The target was a Ysc84 actin-binding domain-containing protein from Caulobacter sp. Root655.

Target sequence: MEGKLPDEKIDRAVKTMESWATSWPCDGEIGAVFFTATVNLHATVNGVPLKFFGNAGGIFGLGGDKIGGVLFSDNILALFFNTKTFEYHGFPHYTGVVFFDDDFNVLGHFEGDGIGLAGGLGGGLGGWNWDG

Starting binder: MSKYIMDRPSDEYIEKQVDELGEQVDEFVKFAKEEGDPFLEETAEFVKLAYKFLKRLYESRKKR

This is the structural model for those sequences.
Amino acid sequence: MEGKLPDEKIDRAVKTMESWATSWPCDGEIGAVFFTATVNLHATVNGVPLKFFGNAGGIFGLGGDKIGGVLFSDNILALFFNTKTFEYHGFPHYTGVVFFDDDFNVLGHFEGDGIGLAGGLGGGLGGWNWDG
Amino acid sequence: MSKYIMDRPSDEYIEKQVDELGEQVDEFVKFAKEEGDPFLEETAEFVKLAYKFLKRLYESRKKR
């Protein structure tokens, strides 16, 4: 999946993310065991509680962490209905999560901070849901 | 209730952390090759591509 991300799709994704101006507060948690991690995020968008859950493979530490920050997207309906995969990257005081559909179009991203889990890079499958 | 106000680290700090993460990726790739474990080698290929994405994302955001 991530092994099929050619340069042109990477460039398009980065360019799309630079255009987003709409955002919401968002928090969650990460749990990691060396080469795997779980990511949970929560945001209330226009009065609607949304929850993200994803499983990642990659390079991670051991432990859990709470994270808090901001969810960005100019098309929240696409983010909600079409998210299939995600990319995670983190280091002390900075966590990023980028959300993709099944064609690697970027639908939104999360930026935040946390404590405890120092560093990580990976990605996997995940999605957004209402009220769990 | 968790309330967290995001204070961004400096661009210099982020650049350093991204570079250090790249070194960890290189070390993991070497480790996976030395172990010969198929899952570790597959994970290493995936992580290299994820790092390429992160590097481009950071370079694009740094442009001012």

All the structures and binding outcomes that follow came from a model, and none was measured.

The first design changed the binder's leucine 49 to arginine, in the second helix, where the leucine only grazed target Gly3 and Lys4. Predicted affinity stayed about the same, so the starting binder remained the reference. The model gave no reliable placement for this variant, leaving the arginine's contacts unknown.

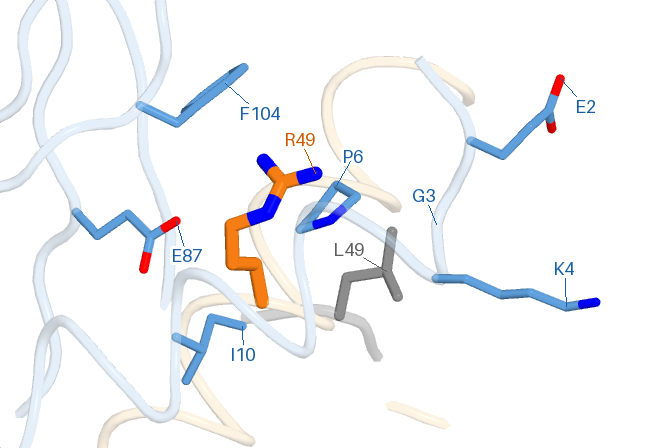
Leucine 49 to arginine near target Gly3, Lys4 and Glu87, with the old side chain gray, the new one orange and target residues blue. The close-ups each come from a single predicted structure, whose polar contacts are dashed; a bond that most other predictions lack is treated as absent in the text.

The second design combined tyrosine 4 to serine, phenylalanine 28 to valine and phenylalanine 53 to histidine. Tyr4, in the binder's N-terminal loop, had touched target Gly68. Phe28, in the first helix, lay against target Phe35 and Ile59, and Phe53, in the second, against Ile10, Glu87, Val98 and Phe100. The modelled interaction got weaker. No trustworthy structure emerged, but losing so much aromatic surface at once was a plausible cause.

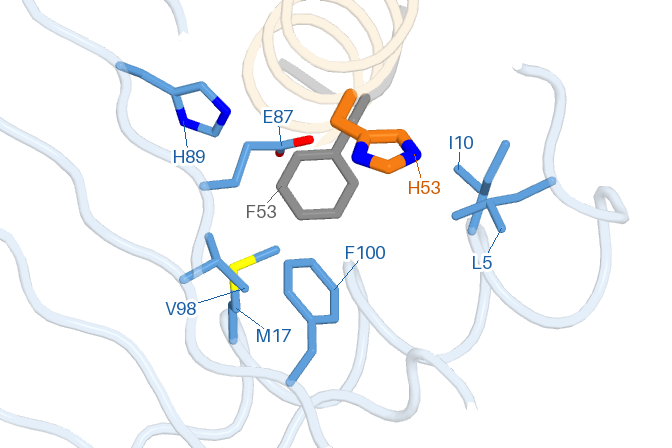
Phenylalanine 53 to histidine among target Ile10, Glu87, Val98 and Phe100.

Next came glutamine 24 to lysine, at a first-helix position that just brushed target Ile59. Predicted affinity rose sharply, and this design became the reference. The lysine also did little more than brush Ile59. Elsewhere, binder Ile14 reached target Tyr94 and binder Thr43 reached target Gly57, while other contacts disappeared. These shifts did not explain so large a gain.

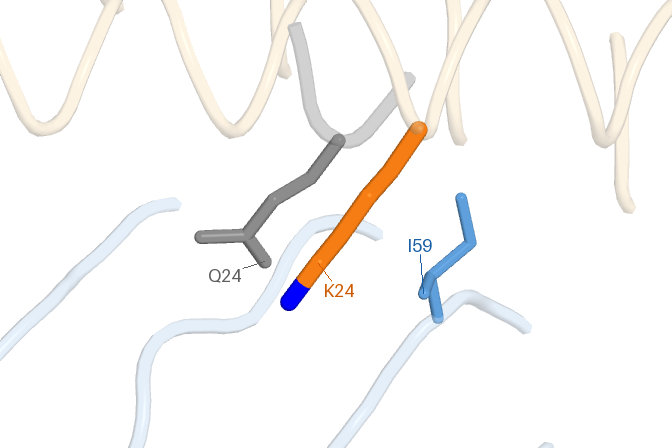
Glutamine 24 to lysine beside target Ile59.

The fourth design altered the second helix with phenylalanine 53 to leucine, leucine 57 to arginine and serine 60 to alanine. Phe53 filled a largely hydrophobic target pocket that included Ile10, Val14, Met17, Val98 and Phe100. Leu57 rested on target Val14 and Met17, and Ser60 made little contact. The combination was predicted to weaken binding greatly. Leu53 touched only target Glu87 and Phe100, while Arg57 added a hydrogen bond to His109 and a salt bridge to Glu111. Those polar links may have been poor compensation for looser packing, though no substitution could be blamed individually.

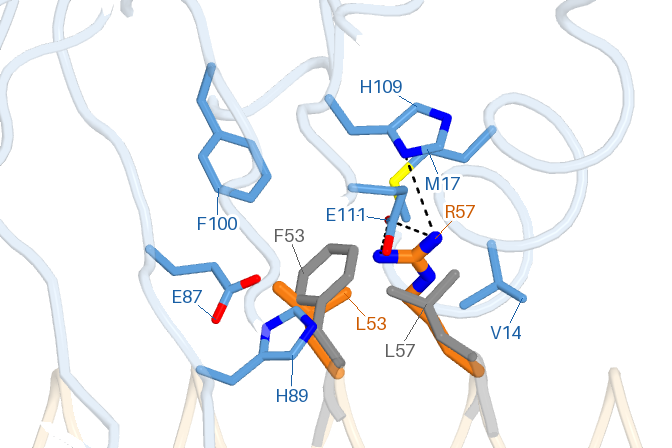
Phenylalanine 53 to leucine and leucine 57 to arginine, with target Val14, Met17, Phe100, His109 and Glu111.

The fifth design brought proline 9 to phenylalanine, leucine 49 to aspartate and lysine 52 to arginine. In the reference, the loop residue Pro9 touched target His93, Leu49 lay against Leu5 and Phe100, and Lys52 paired with Asp7 and touched Ile10. The modelled interaction got stronger, and all three substitutions were carried forward. Phe9 spread across target Phe91, His93 and Tyr94. Asp49 hydrogen-bonded to the backbone of target Lys4 and Leu5, and Arg52 to that of Met1 and Leu5, while keeping the salt bridge. Broader aromatic packing and a grip on the target's N-terminus could both have helped.

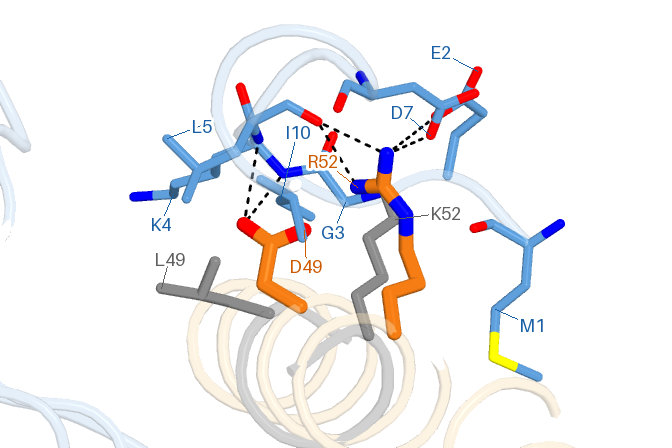
Leucine 49 to aspartate and lysine 52 to arginine along target Met1, Lys4, Leu5 and Asp7.

Serine 2 to proline followed, at a loop position with no lasting target contact. Predicted affinity hardly moved. The proline stayed clear of the target too, which probably explained the indifference.

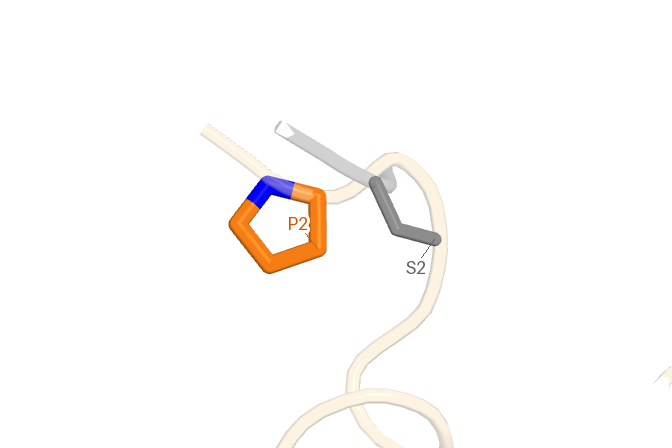
Serine 2 to proline, with no target residue near enough to draw.

The seventh design made leucine 40 to alanine, phenylalanine 46 to asparagine and tyrosine 51 to tryptophan, all in the second helix. Leu40 had touched target Phe35, Phe46 covered Gly122 to Gly124, and Tyr51 met Met1 and Leu121. The result was level with the reference by the score. Ala40 lost contact, Asn46 hydrogen-bonded to target Lys4, and Trp51 kept the tyrosine's partners. The new bond may have offset the lost packing, or that packing may have mattered little.

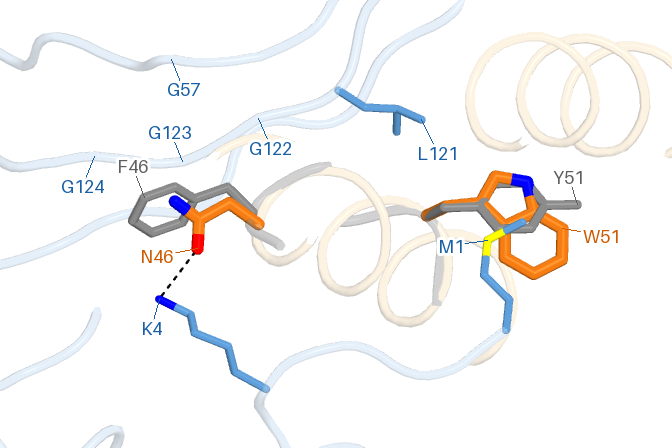
Phenylalanine 46 to asparagine and tyrosine 51 to tryptophan, with target Met1, Lys4, Leu121 and Gly122 to Gly124.

The eighth design introduced tyrosine 4 to glutamine, methionine 6 to tyrosine and arginine 61 to tyrosine. Binder Tyr4 now sat against target Glu18, Phe72 and Glu111. Met6 touched target Tyr94 and made a backbone hydrogen bond to Glu111, and Arg61, near the end of the second helix, formed salt bridges with Glu18 and Glu111. These substitutions were expected to reduce affinity. None of the new residues held a steady contact, and binder Lys3 lost target Trp20 and Phe72. The loop appeared to have slipped just as the salt bridges were removed.

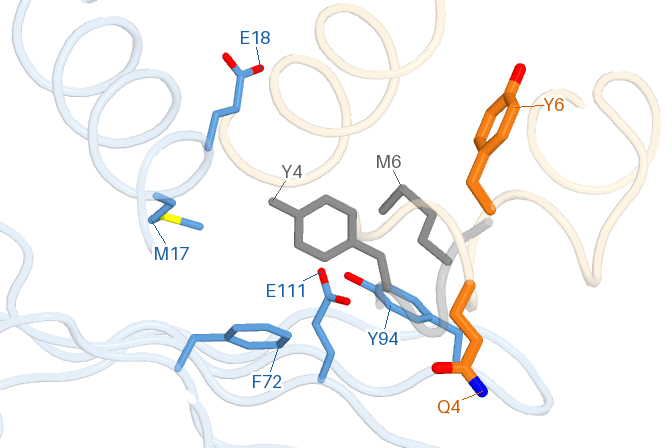
Tyrosine 4 to glutamine and methionine 6 to tyrosine, with target Glu18, Phe72, Tyr94 and Glu111.

Leucine 40 to tryptophan came next, together with arginine 56 to histidine. The leucine had met target Phe35, while the arginine, also in the second helix, touched Ile10 and formed salt bridges with Asp7 and Asp11. The modelled interaction was essentially unchanged. Trp40 stayed on Phe35, and His56 lay against Asp7 and Ile10 without the salt bridges, suggesting that those charge pairs were dispensable.

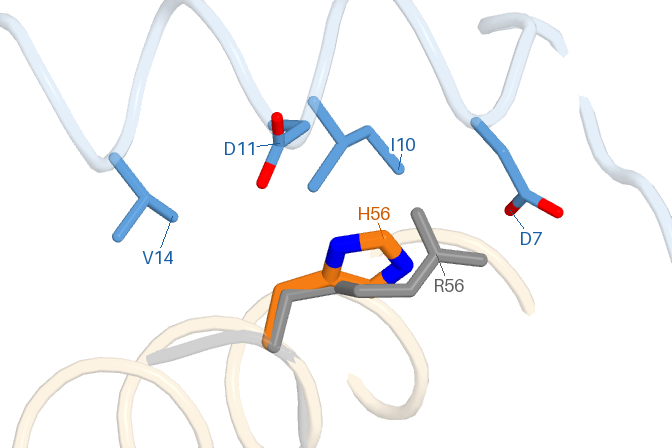
Arginine 56 to histidine beside target Asp7, Ile10, Asp11 and Val14.

The tenth design held a single substitution, tyrosine 4 to methionine, replacing the ring that lay against target Glu18, Phe72 and Glu111. Predicted affinity fell. Met4 touched target His109 and Glu111 but missed Phe72, and binder Lys3 again lost Trp20 and Phe72. The tyrosine ring probably seated this stretch of loop in a way that a flexible side chain could not.

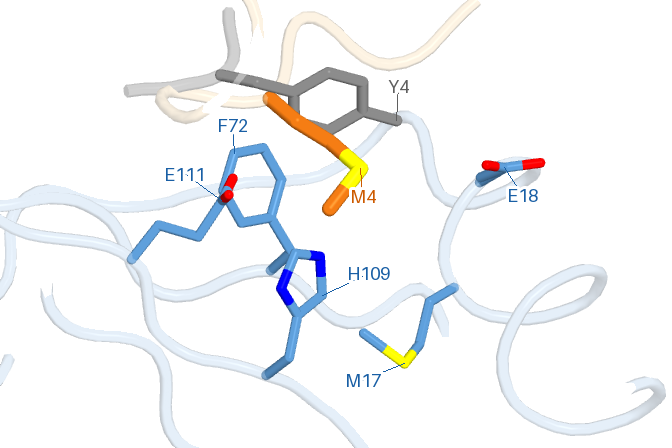
Tyrosine 4 to methionine near target Glu18, Phe72, His109 and Glu111.

The eleventh joined tyrosine 4 to methionine with methionine 6 to leucine and lysine 48 to valine. Tyr4 and Met6 held the loop against target Phe72, Tyr94 and Glu111. Lys48, in the second helix, ran along target Met1 to Gly3 and hydrogen-bonded to the Glu2 backbone. This design was inferior by the score. Leu6 kept its predecessor's contacts and added target Phe91, and Val48 kept the packing without the hydrogen bond. Met4 touched only Glu111 and, given its earlier showing, might have accounted for the decline.

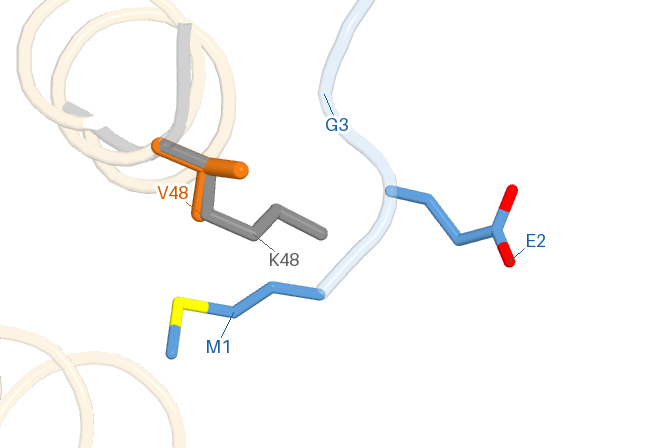
Lysine 48 to valine against target Met1, Glu2 and Gly3.

The twelfth design tried phenylalanine 46 to aspartate, tyrosine 51 to glycine and arginine 52 to leucine. The old residues had, respectively, covered target Gly122 to Gly124, touched Met1 and Leu121, and bonded to Asp7 and the N-terminal backbone. Binding was predicted to stay much as before. Asp46 formed a salt bridge with target Lys4, Gly51 scarcely reached Leu121, and Leu52 lay against Asp7 and Ile10. Unless the new salt bridge masked a loss, Arg52's polar bonds were not essential.

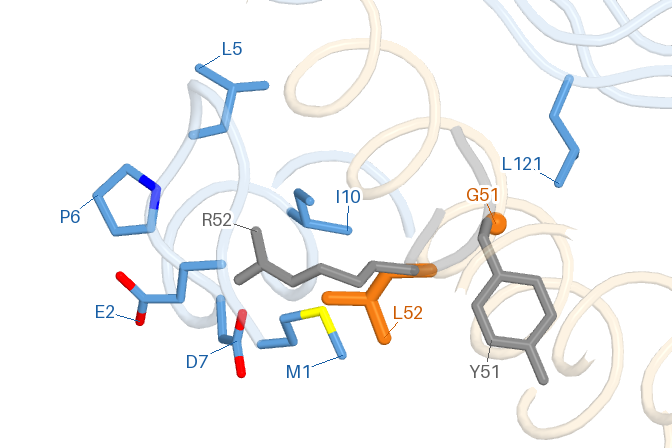
Arginine 52 to leucine and tyrosine 51 to glycine, with target Met1, Leu5, Asp7, Ile10 and Leu121.

Then came glutamine 17 to tryptophan, glutamate 45 to tryptophan and leucine 54 to histidine. Gln17, in the first helix, had touched target Phe91. In the second helix, Glu45 touched target Lys4, and Leu54 met His89 and Phe91. The modelled interaction weakened. Trp17 added target Pro92, Trp45 added Gly3, and His54 kept the same partners, while binder Lys48 lost its hydrogen bond. A polar histidine may have suited this aromatic surface less well than leucine, but the contacts did not settle the cause.

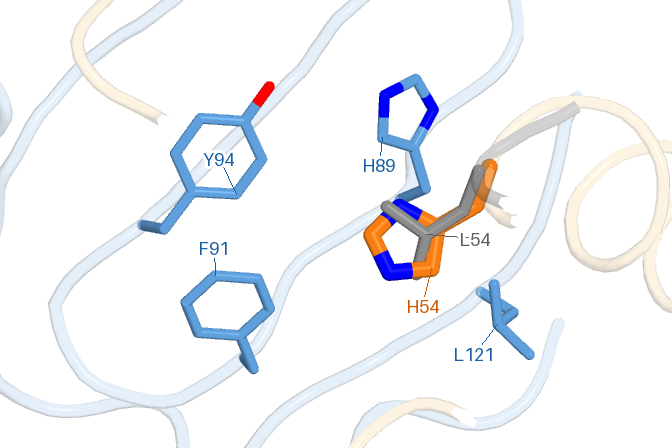
Leucine 54 to histidine among target His89, Phe91, Tyr94 and Leu121.

The fourteenth design paired lysine 3 to valine with valine 25 to asparagine. Lys3 had touched target Phe72 and hydrogen-bonded to the Trp20 backbone, while Val25, in the first helix, touched target Met1. The pair was predicted to weaken binding. Val3 kept Phe72 but had no side-chain donor for the hydrogen bond, and Asn25 left Met1, merely skimming target Ile59 and Leu121. Either loss could have been responsible.

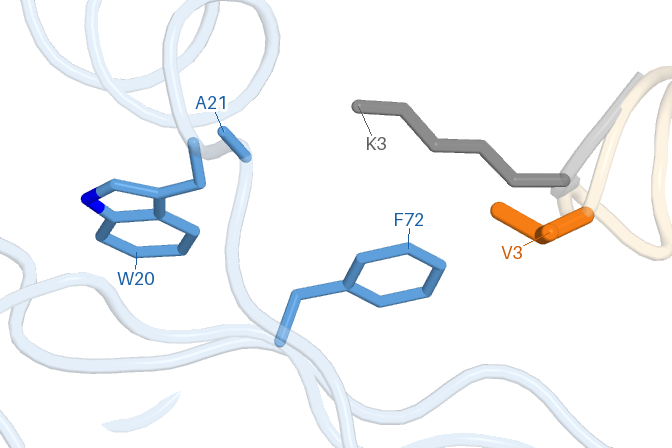
Lysine 3 to valine near target Trp20, Ala21 and Phe72.

Glutamate 42 to lysine and phenylalanine 46 to tyrosine followed. In the second helix, Glu42 had formed a salt bridge with target Lys4, and Phe46 lay over Gly122 to Gly124. Predicted affinity held steady. Tyr46 covered the same glycines, while Lys42 had no stable partner, so the salt bridge apparently contributed little.

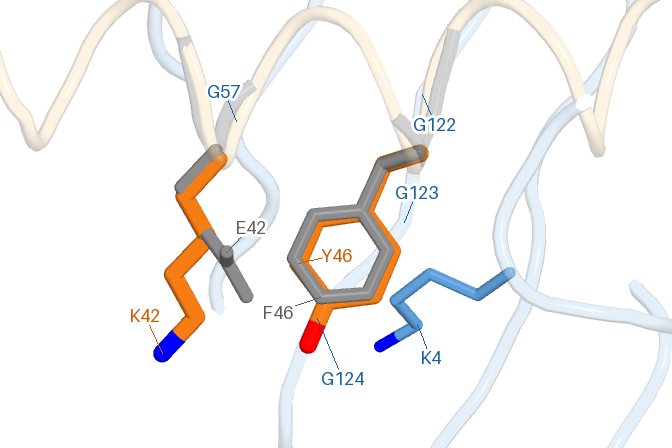
Phenylalanine 46 to tyrosine and glutamate 42 to lysine, with target Lys4 and Gly122 to Gly124.

The sixteenth design combined isoleucine 14 to phenylalanine with aspartate 49 to serine. Ile14, in the first helix, rested on target Phe91, and Asp49 hydrogen-bonded to the backbone of target Lys4 and Leu5. The modelled interaction got far weaker. Phe14 still met Phe91, but Ser49 lost the hydrogen bonds and hardly reached Leu5. A carboxylate accepts bonds from backbone amides well, and losing it was the likelier cause, although the bulkier Phe14 could have contributed.

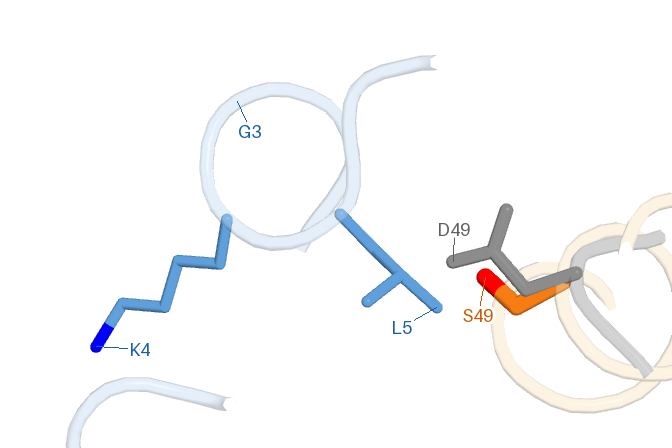
Aspartate 49 to serine beside target Gly3, Lys4 and Leu5.

The seventeenth brought tyrosine 4 to methionine, phenylalanine 46 to tyrosine and alanine 50 to serine. Tyr4 had engaged target Glu18, Phe72 and Glu111, Phe46 covered the glycine run, and Ala50, in the second helix, sat against target Leu121 and Gly122. The set was expected to reduce affinity. Tyr46 kept its packing, and Ser50 added hydrogen bonds to target Glu87 and the backbone of Tyr88 and Gly122. Met4 missed Phe72 again, and binder Lys3 came away, so the loop probably cost more than any benefit from the serine.

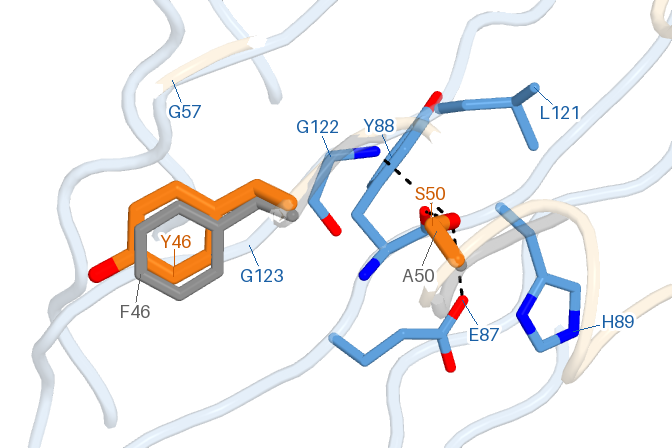
Alanine 50 to serine and phenylalanine 46 to tyrosine, with target Glu87, Tyr88, Leu121 and Gly122.

The next design made phenylalanine 39 to glutamine and threonine 43 to lysine in the second helix. Phe39 had only skirted target Phe35 and Thr36, and Thr43 lay on Gly57 and Gly58. Neither this design nor the reference was clearly superior by the score. Gln39 made no lasting contact, and Lys43 rested on target Phe35 and Gly57. This edge of the interface seemed tolerant.

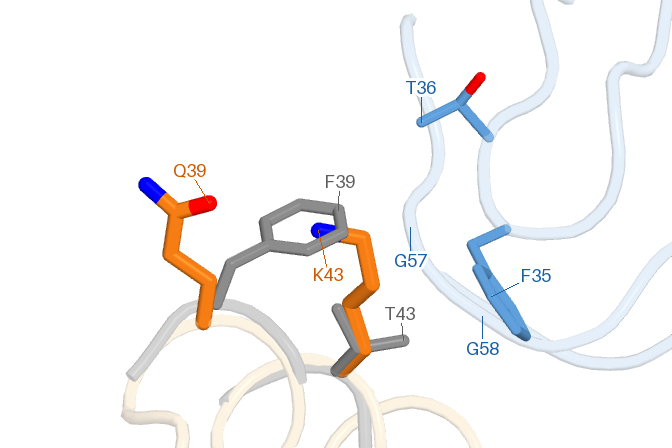
Threonine 43 to lysine and phenylalanine 39 to glutamine, with target Phe35, Thr36, Gly57 and Gly58.

The nineteenth design paired lysine 48 to isoleucine with phenylalanine 53 to leucine. Lys48 had run along target Met1 to Gly3, bonding to the Glu2 backbone, and Phe53 filled the pocket around target Ile10, Val98 and Phe100. The pair was expected to enhance affinity and became the reference. Ile48 kept the packing without the hydrogen bond. Leu53 touched target Ile10, Glu87, Val98 and Phe100, sitting more fully in the pocket than it had alongside Arg57 and Ala60. A better nonpolar fit was possible at either site, but neither substitution was tested alone.

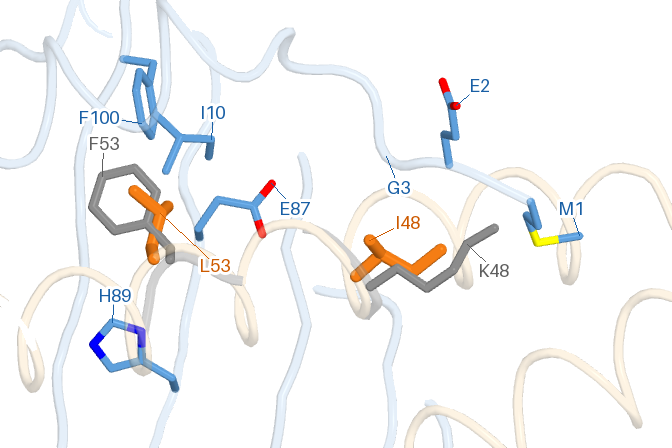
Phenylalanine 53 to leucine and lysine 48 to isoleucine, with target Met1 to Gly3, Ile10, Glu87 and Phe100.

That design was the best overall, with a confidently modelled interface and a predicted affinity far above the starting binder's. It carried Phe9, Lys24, Ile48, Asp49, Arg52 and Leu53.

Final binder: MSKYIMDRFSDEYIEKQVDELGEKVDEFVKFAKEEGDPFLEETAEFVIDAYRLLKRLYESRKKR

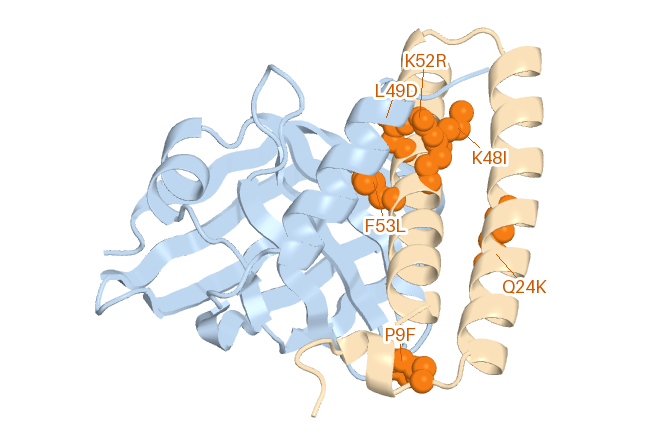
The whole final complex, with the target pale blue, the binder pale orange and side chains that differ from the start as orange spheres.

The predictions favored a binder that held this target with its N-terminal loop as well as its helices. In the loop, they favored tyrosine at position 4 against target Phe72 and, less certainly, lysine at 3 reaching the Trp20 backbone and phenylalanine at 9 against His93 and Tyr94. In the first helix, lysine at 24 gave a large, unexplained gain. In the second, the favored pattern was aspartate at 49 for the backbone of target Lys4 and Leu5, with hydrophobic side chains at 48, 53, 54 and 57 and arginine at 61 for target Glu18 and Glu111, although this evidence came from combined substitutions. Binder positions 2, 39, 40, 42, 43, 46, 51, 52 and 56 appeared more forgiving. The predictions argued against replacing Tyr4, shortening Asp49 to serine, or putting polar side chains into the hydrophobic contacts at 53, 54 and 57, even where new hydrogen bonds or salt bridges formed.